# Tuning a nanobody against a nucleotidyltransferase domain

The target is a nucleotidyltransferase domain-containing protein from Candidatus Nanohalobium constans.

Target sequence: MSELPHRKAFEQFAEQAQKELGDSLDKLFLYGSVACDQQTEQSDVDILAVVEVTDQKEKLRDIAFEIGIQYGISFSPIVKTEKEYEEMKNTVYGREVRSTGELYV

Starting nanobody (numbered sequentially, not by an antibody scheme): EVQLVESGGGLVQPGGSLRLSCAASGRDVSIYLAGWFRQAPGQEREFVALIRFSSGYTDYSDSAKGRFTISRDNAKNTVYLQMNSLKPEDTGVYFCAAYLDSDLGRLYWGQGTQVTVSS

The two are predicted to dock like this:
Amino acid sequence: MSELPHRKAFEQFAEQAQKELGDSLDKLFLYGSVACDQQTEQSDVDILAVVEVTDQKEKLRDIAFEIGIQYGISFSPIVKTEKEYEEMKNTVYGREVRSTGELYV
Amino acid sequence: EVQLVESGGGLVQPGGSLRLSCAASGRDVSIYLAGWFRQAPGQEREFVALIRFSSGYTDYSDSAKGRFTISRDNAKNTVYLQMNSLKPEDTGVYFCAAYLDSDLGRLYWGQGTQVTVSS
């Protein structure tokens, strides 16, 4: 058995997202079971992305969905603007992502 | 309760053709993005093709290009895979998968349909 594809899929997503959004992609976190190396075949790839403007949210979701189809796994992309991130980063969810997740941008 | 139902698999000789169908059933169902995957015994599942239902945009694996065509029928919530010039290495279970407009966070899978290419 090859290792599960979740991290490889995330790496392809991160590369594509950086290529298409460039500086508009402010932060990209991988969190959840994949970040902790506890994923199963049924696990989602959990992502928190922070973008400059609302228009970028749909682009990131589309990239995640298309790569998810390609690898046969689900992405769970949560995409926030910089303002939304500042409001939520110290909530229970935001602290979990920042403390246990892996920052890639 | 959404289900994806594949059909059209079977036994075919090398060089032959098959057309797979996958219909999404359920109340108020609309496919956003669909794809076909295949898996041979003892191997990992591999991507074959995808299609976005709104635009008709398609993408194919290298092994599928030139031989397979993915298409859709929006009114029937059905995705198709036309497979031509089939080879023994195309043998496997073919799965459809889809994201639905009503539930974009979840990838739905069919149960698979067997394709066997042998003389």

All structures and binding changes here are computed predictions, and none is measured.

## The three CDR loops

For this binder, Gly35Ile in CDR1 is predicted to hinder binding. The model cannot place the nanobody reliably on the target with either residue, so there are no trustworthy contacts to explain the drop. The starting sequence remains the best design so far.

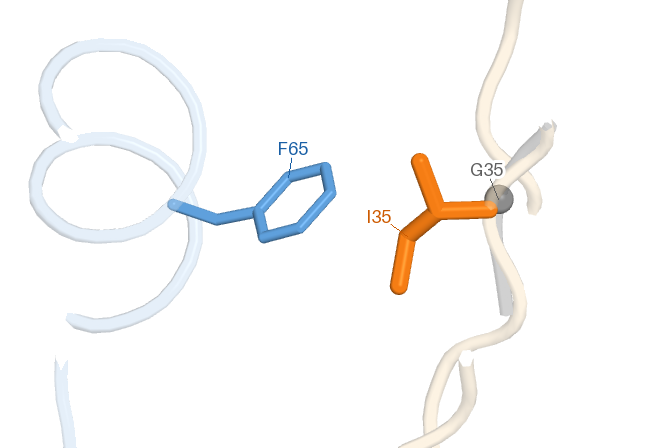
Gly35Ile near target Phe65, with the old binder laid onto the new pose (old side chain gray, new one orange, target residues blue). In every panel, a dashed line is a polar contact in that particular model; the text follows the consensus of the predictions, so the two can differ.

Arg52Leu in CDR2 has a negative predicted effect on complex formation. It trades a long, charged side chain for a hydrophobic one, but the docking is uncertain both before and after, and I can't tie the loss to any interaction. Arg52 stays.

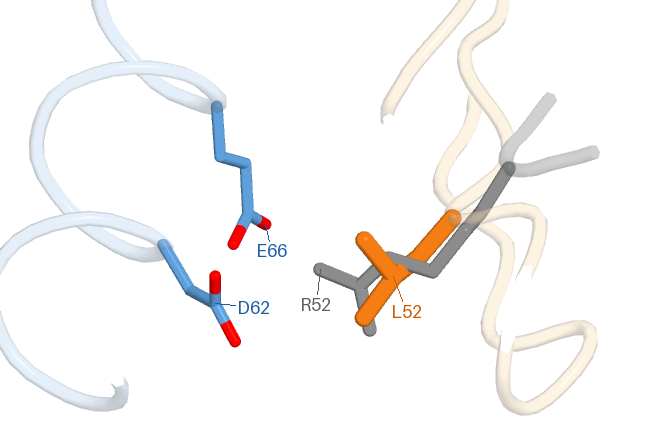
Arg52Leu, shown with target Asp62 and Glu66.

Leu104Ile in CDR3 appears detrimental to modelled binding. The mutation keeps the size and greasiness of the side chain while moving its branch closer to the backbone. The binding mode is still unresolved, and the variant is dropped.

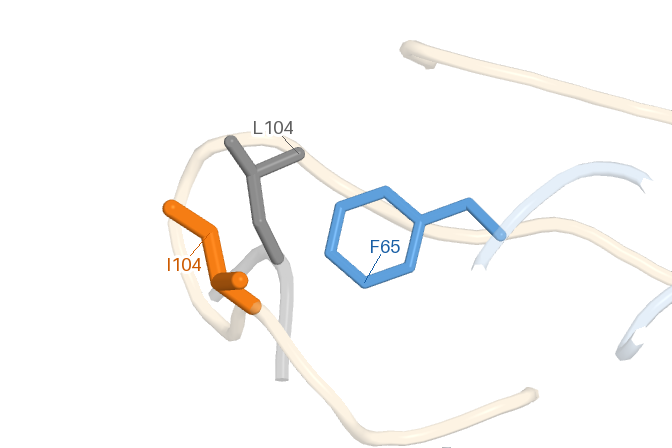
Leu104Ile, shown with target Phe65.

Leu104Thr, compared with the best design so far, produces looser predicted binding. Threonine is smaller and more polar than isoleucine, but both branch at the beta carbon, which this loop may dislike. Without a dependable pose that is only a guess. Leu104 is kept.

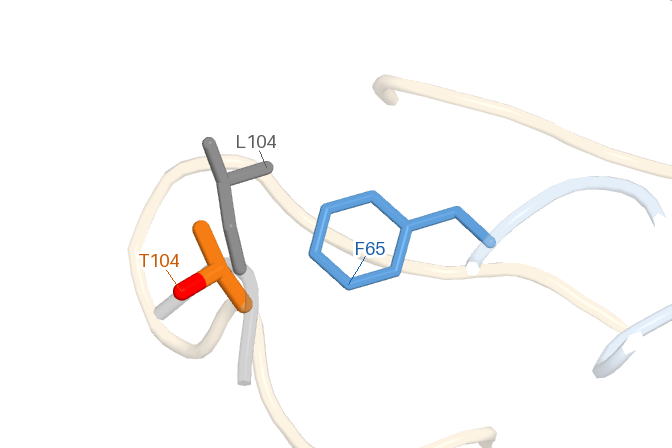
Leu104Thr beside target Phe65.

The way I read the prediction, Gly35Gln is a loss for binding. A flexible polar side chain fails to improve on glycine, just as the hydrophobic one did. The nanobody again has no settled position, so the cause is unclear and Gly35 stays.

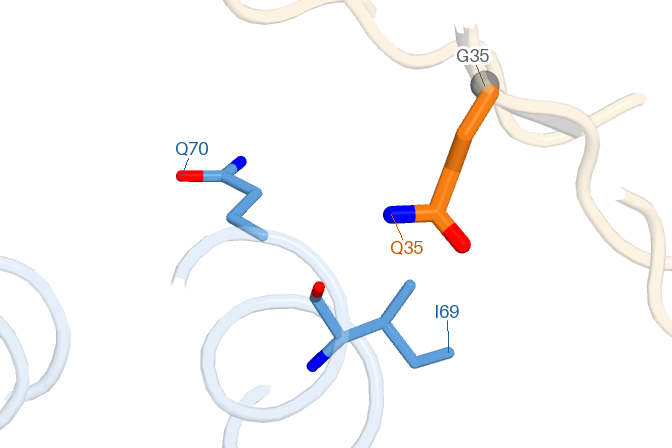
Gly35Gln near target Ile69 and Gln70, with the old binder laid onto the new pose.

For this binder, Arg52Ser is predicted to help binding. The model now docks the nanobody with confidence, although Ser52 itself makes no consistent contact with the target. Since leucine did not help here, losing the charge seems insufficient, and a small or polar residue may be what lets CDR2 settle. This variant becomes the best design so far.

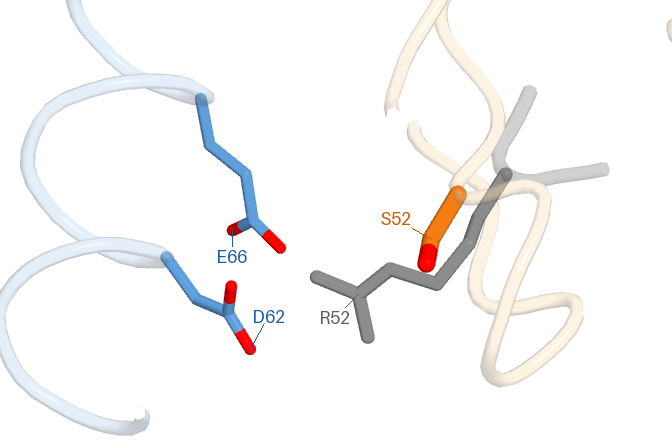
Arg52Ser, shown with target Asp62 and Glu66.

## Around target Ile69

Gly35Gln, now on the Ser52 background, has a strongly negative predicted effect on complex formation. Before the mutation, binder Gly35 just grazes Ile69 on a target helix. With glutamine, the model loses track of the pose. My inference is that the helix sits too close to leave room for that side chain, and the mutation is discarded.

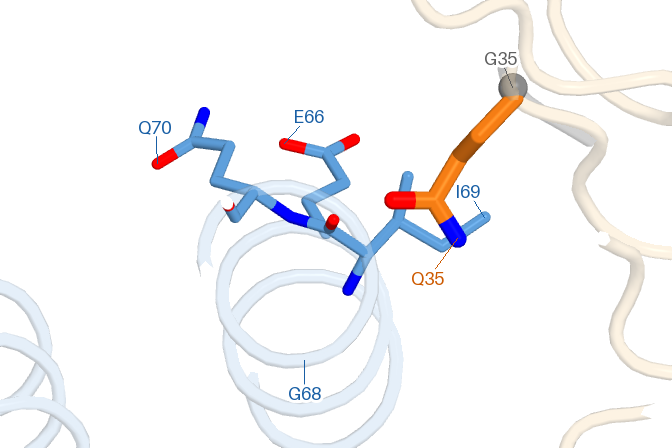
Gly35Gln with target Glu66, Gly68, Ile69 and Gln70, the variant laid onto the earlier design's pose.

Tyr99Phe in CDR3 appears beneficial to modelled binding. Tyr99 rests against target Phe65 and Ile69 and hydrogen bonds to the backbone of target Ile73 and Phe75. Phe99 gives up those bonds, keeps the packing and extends it to target Gly68 and Ser74. Meanwhile, binder Gly105 gains a backbone-to-backbone hydrogen bond with Phe75, which lies in a target strand.

Removing the hydroxyl probably lets the ring fit more snugly and frees that strand edge to pair with CDR3. A side-chain hydrogen bond can be worth losing if it stands in the way of a better arrangement. Phe99 is carried forward.

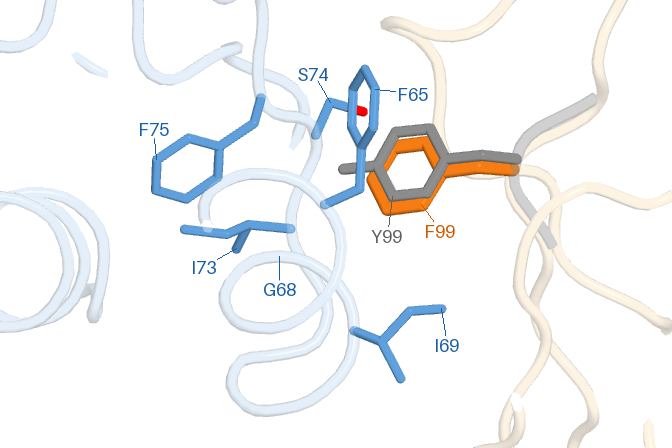
Tyr99Phe among target Phe65, Gly68, Ile69, Ile73, Ser74 and Phe75.

Asp59Thr/Ala97Arg, compared with the best design so far, produces much looser predicted binding. In CDR2, Asp59 hydrogen bonds to target Gln70, while Ala97 at the base of CDR3 brushes target Ile69. The double mutant has no reliable docking. I suspect the large, charged arginine fits poorly beside a hydrophobic residue, but the change at 59 could also be responsible. Neither is kept.

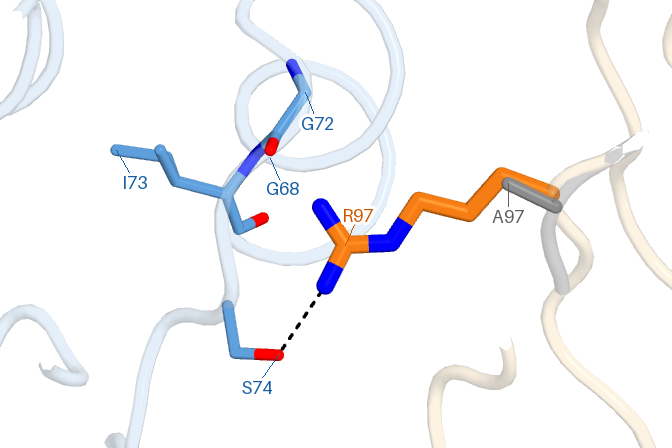
Ala97Arg, shown with target Gly68, Gly72, Ile73 and Ser74.

As I read the model, Gly35Trp is a large loss for binding. The light contact between glycine and target Ile69 might look like a cavity waiting to be filled, yet with tryptophan the pose is no longer credible. Isoleucine, glutamine and tryptophan differ in chemistry and all fare worse than glycine, which points to bulk as the likely problem. Gly35 stays.

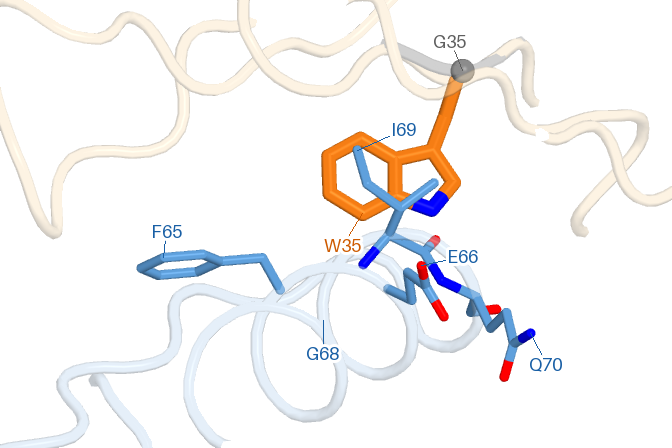
Gly35Trp with target Phe65, Glu66, Gly68, Ile69 and Gln70, the variant laid onto the earlier design's pose.

## CDR3 and the target strand at Phe75

For this binder, Gly105Asn is predicted to hinder binding severely. Gly105 supplies the backbone hydrogen bond to target Phe75, and with asparagine the whole docking becomes uncertain. Any residue has a backbone, but glycine can adopt angles and approach distances that others cannot. The pairing may depend on that freedom, so Gly105 is retained.

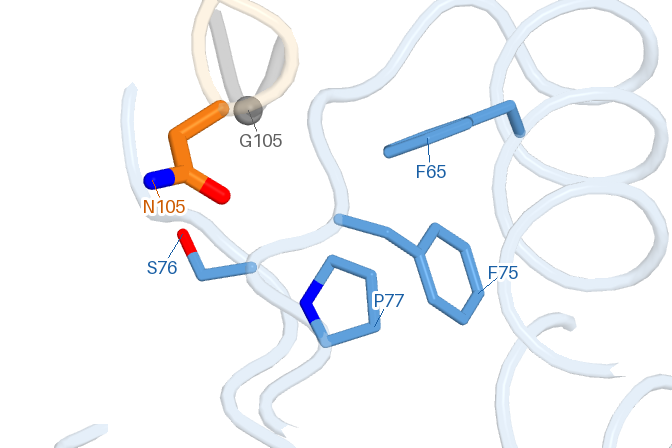
Gly105Asn, shown with target Phe65, Phe75, Ser76 and Pro77.

Gly105Ser/Arg106Trp has a strongly negative predicted effect on complex formation. It replaces both the glycine paired with target Phe75 and an arginine that only skims target Ser74, and no dependable pose remains. The result fits the idea that position 105 tolerates no side chain, although the bulky tryptophan could contribute too. The variant is dropped.

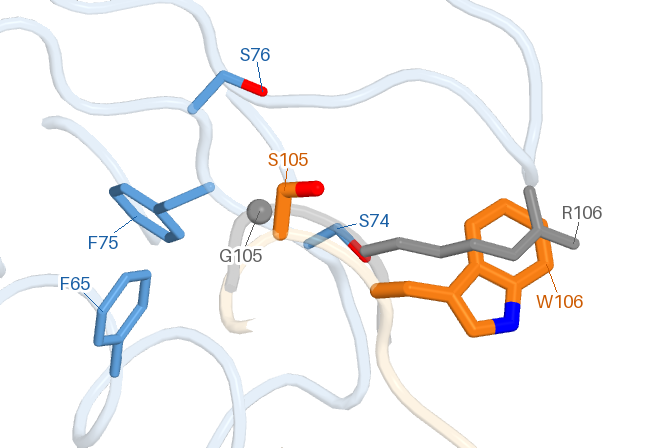
Gly105Ser/Arg106Trp, shown with target Phe65, Ser74, Phe75 and Ser76.

Tyr57Arg/Phe99Tyr appears highly detrimental to modelled binding. In CDR2, Arg57 turns the tyrosine's packing against target Glu66 into a salt bridge, and binder Leu107 picks up contact with target Ile69. However, Tyr99 returns to hydrogen bonding with the backbone of target Ile73 and Phe75, loses the packing with Gly68 and Ser74, and the bond from binder Gly105 to Phe75 disappears.

This undoes the rearrangement seen with Tyr99Phe, so the restored hydroxyl is my main suspect. The pair says little about Arg57 alone, and neither mutation is carried forward.

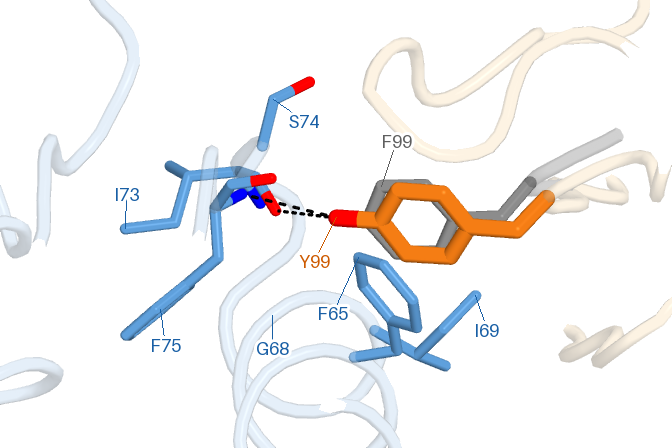
Phe99Tyr among target Phe65, Gly68, Ile69, Ile73, Ser74 and Phe75.

Arg106Leu, compared with the best design so far, produces roughly equivalent predicted binding. Arginine and leucine both make only glancing contact with target Ser74. A position that accepts either a charge or a hydrophobe probably contributes little through its side chain. With nothing gained, Arg106 stays.

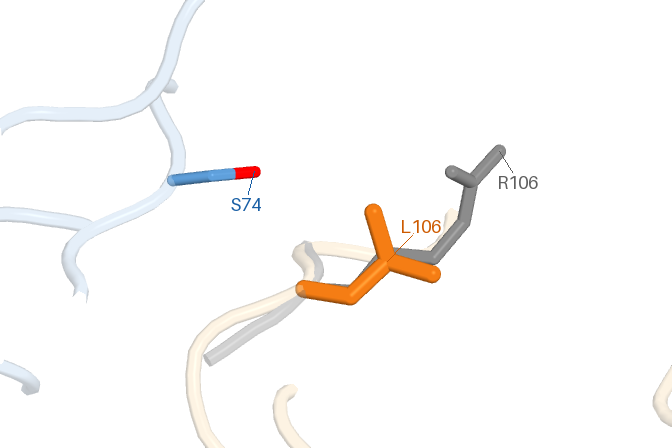
Arg106Leu next to target Ser74.

## The target's Glu58 to Gln70 helix and its flanks

The way I read the prediction, Leu33Val in CDR1 is a gain for binding. Leu33 lies against target Phe65, Glu66 and Ile69. The shorter valine keeps Glu66 and Ile69 but gives up Phe65, and binder Leu50 comes into contact with Glu66. Trimming this side chain may let the surrounding surface seat more closely on the helix. Val33 joins the best design so far.

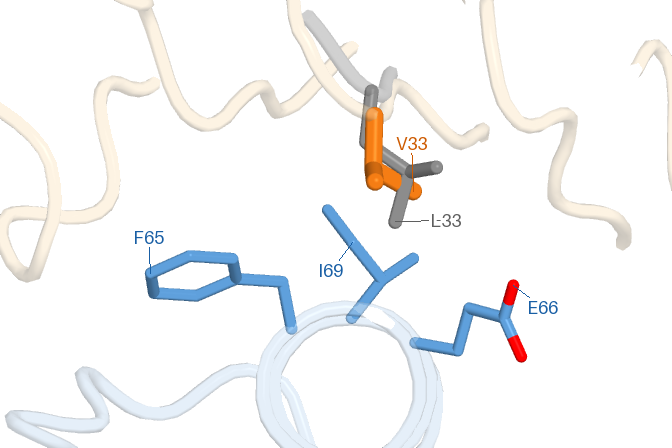
Leu33Val, shown with target Phe65, Glu66 and Ile69.

For this binder, Ser54Arg/Asp101Ser is predicted to help binding. Ser54 in CDR2 has no lasting contact with the target, whereas Arg54 reaches target Glu58 and Asp62, lying against them and forming salt bridges. Position 101 in CDR3 makes no regular contact as either residue.

The arginine is the visible explanation, since a long cationic side chain suits this acidic end of the helix. Removing a negative charge at 101 could also help near an acidic surface, and the variant does not separate the two effects. Both mutations are kept.

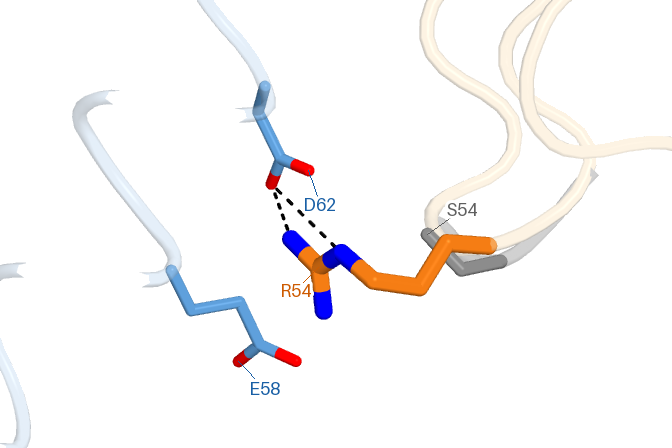
Ser54Arg, shown with target Glu58 and Asp62.

Arg106Leu, on this updated background, makes no real difference to predicted complex formation. Either residue again only skims target Ser74. Elsewhere, binder Phe47 gains contact with target Ile69 while binder Arg54 loses its packing against target Asp62, and these shifts may offset each other. Arg106 is retained.

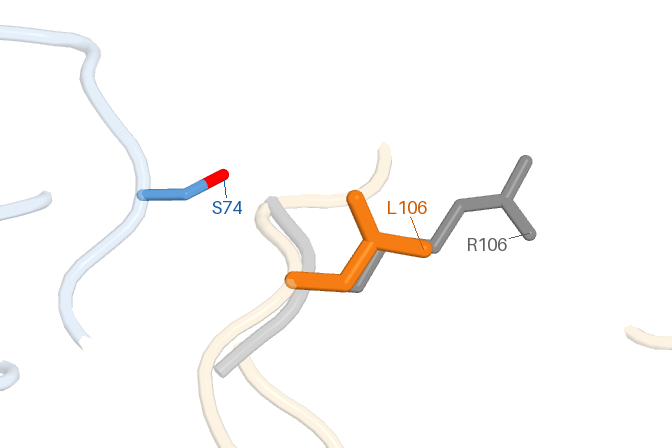
Arg106Leu beside target Ser74.

Tyr57Arg/Asp59Lys appears beneficial to modelled binding. Where Tyr57 simply leans on target Glu66, Arg57 forms salt bridges with both Glu66 and Glu20. Lys59 preserves the hydrogen bond to target Gln70 and also lays its longer chain against that residue. Binder Phe47 gains contact with target Ile69, and binder Phe99 with target Phe75. The cost is the hydrogen bonds from binder Tyr32 to target Asp62 and from the binder's Gly105 backbone to target Ser74.

Both mutations make CDR2 more positive opposite an acidic surface, which plausibly explains the gain, though neither is tested alone. Arg57 is evidently compatible with an improvement, which strengthens the case against Tyr99 in the earlier pair. Both mutations are kept.

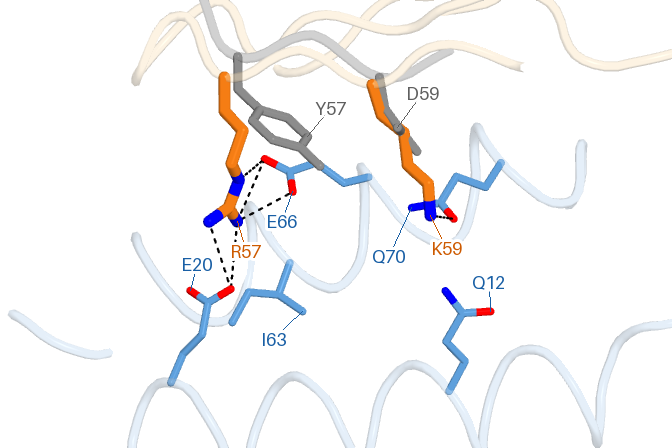
Tyr57Arg/Asp59Lys, shown with target Gln12, Glu20, Ile63, Glu66 and Gln70.

## The whole interface

That variant is the best design overall. It carries Leu33Val/Arg52Ser/Ser54Arg/Tyr57Arg/Asp59Lys/Tyr99Phe/Asp101Ser, has a confidently modelled interface and is predicted to bind far better than the starting nanobody.

Final sequence: EVQLVESGGGLVQPGGSLRLSCAASGRDVSIYVAGWFRQAPGQEREFVALISFRSGRTKYSDSAKGRFTISRDNAKNTVYLQMNSLKPEDTGVYFCAAFLSSDLGRLYWGQGTQVTVSS

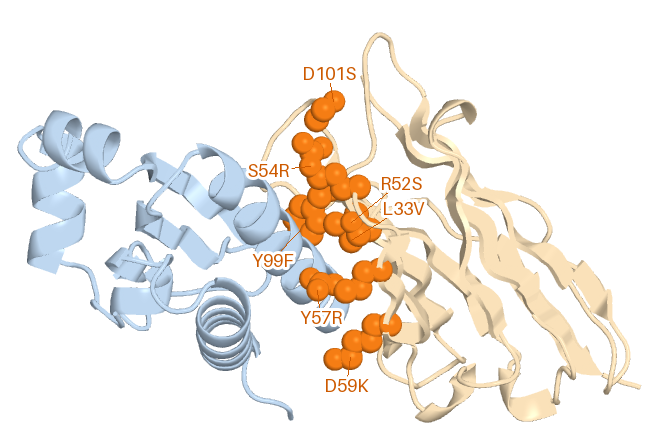
The whole final complex, with the target in pale blue, the binder in pale orange and the side chains that differ from the start as orange spheres.

The predictions favor a closely fitted hydrophobic core around target Phe65 and Ile69. Binder Phe99 spans both and reaches target Gly68, Ser74 and Phe75, and it does better without a hydroxyl. A compact Val33 also touches both in the final model. Binder Tyr32 and Leu104 add cover for Phe65, and Phe37, Phe47 and Leu50 for Ile69.

Along the neighboring target loop and strand, the model prefers glycine at binder position 105, pairing backbone to backbone with Phe75. Binder Leu107 rests against target Gly72 and Ile73 and hydrogen bonds through its backbone to Ser74, while binder Trp109 also covers Gly72. Position 106 accepts arginine or leucine about equally.

Around that core, the predictions favor long, positive side chains in CDR2: Arg54 beside target Glu58 and Asp62, Arg57 bridging to Glu20 and Glu66, and Lys59 against Gln70. Placement matters, because serine does better than arginine at binder position 52.

In the binder, the predictions argue against added bulk at 35, replacing Gly105, tyrosine at 99, leucine at 52 and isoleucine or threonine at 104. Arginine at 97 is also suspect, though it appears only alongside another mutation.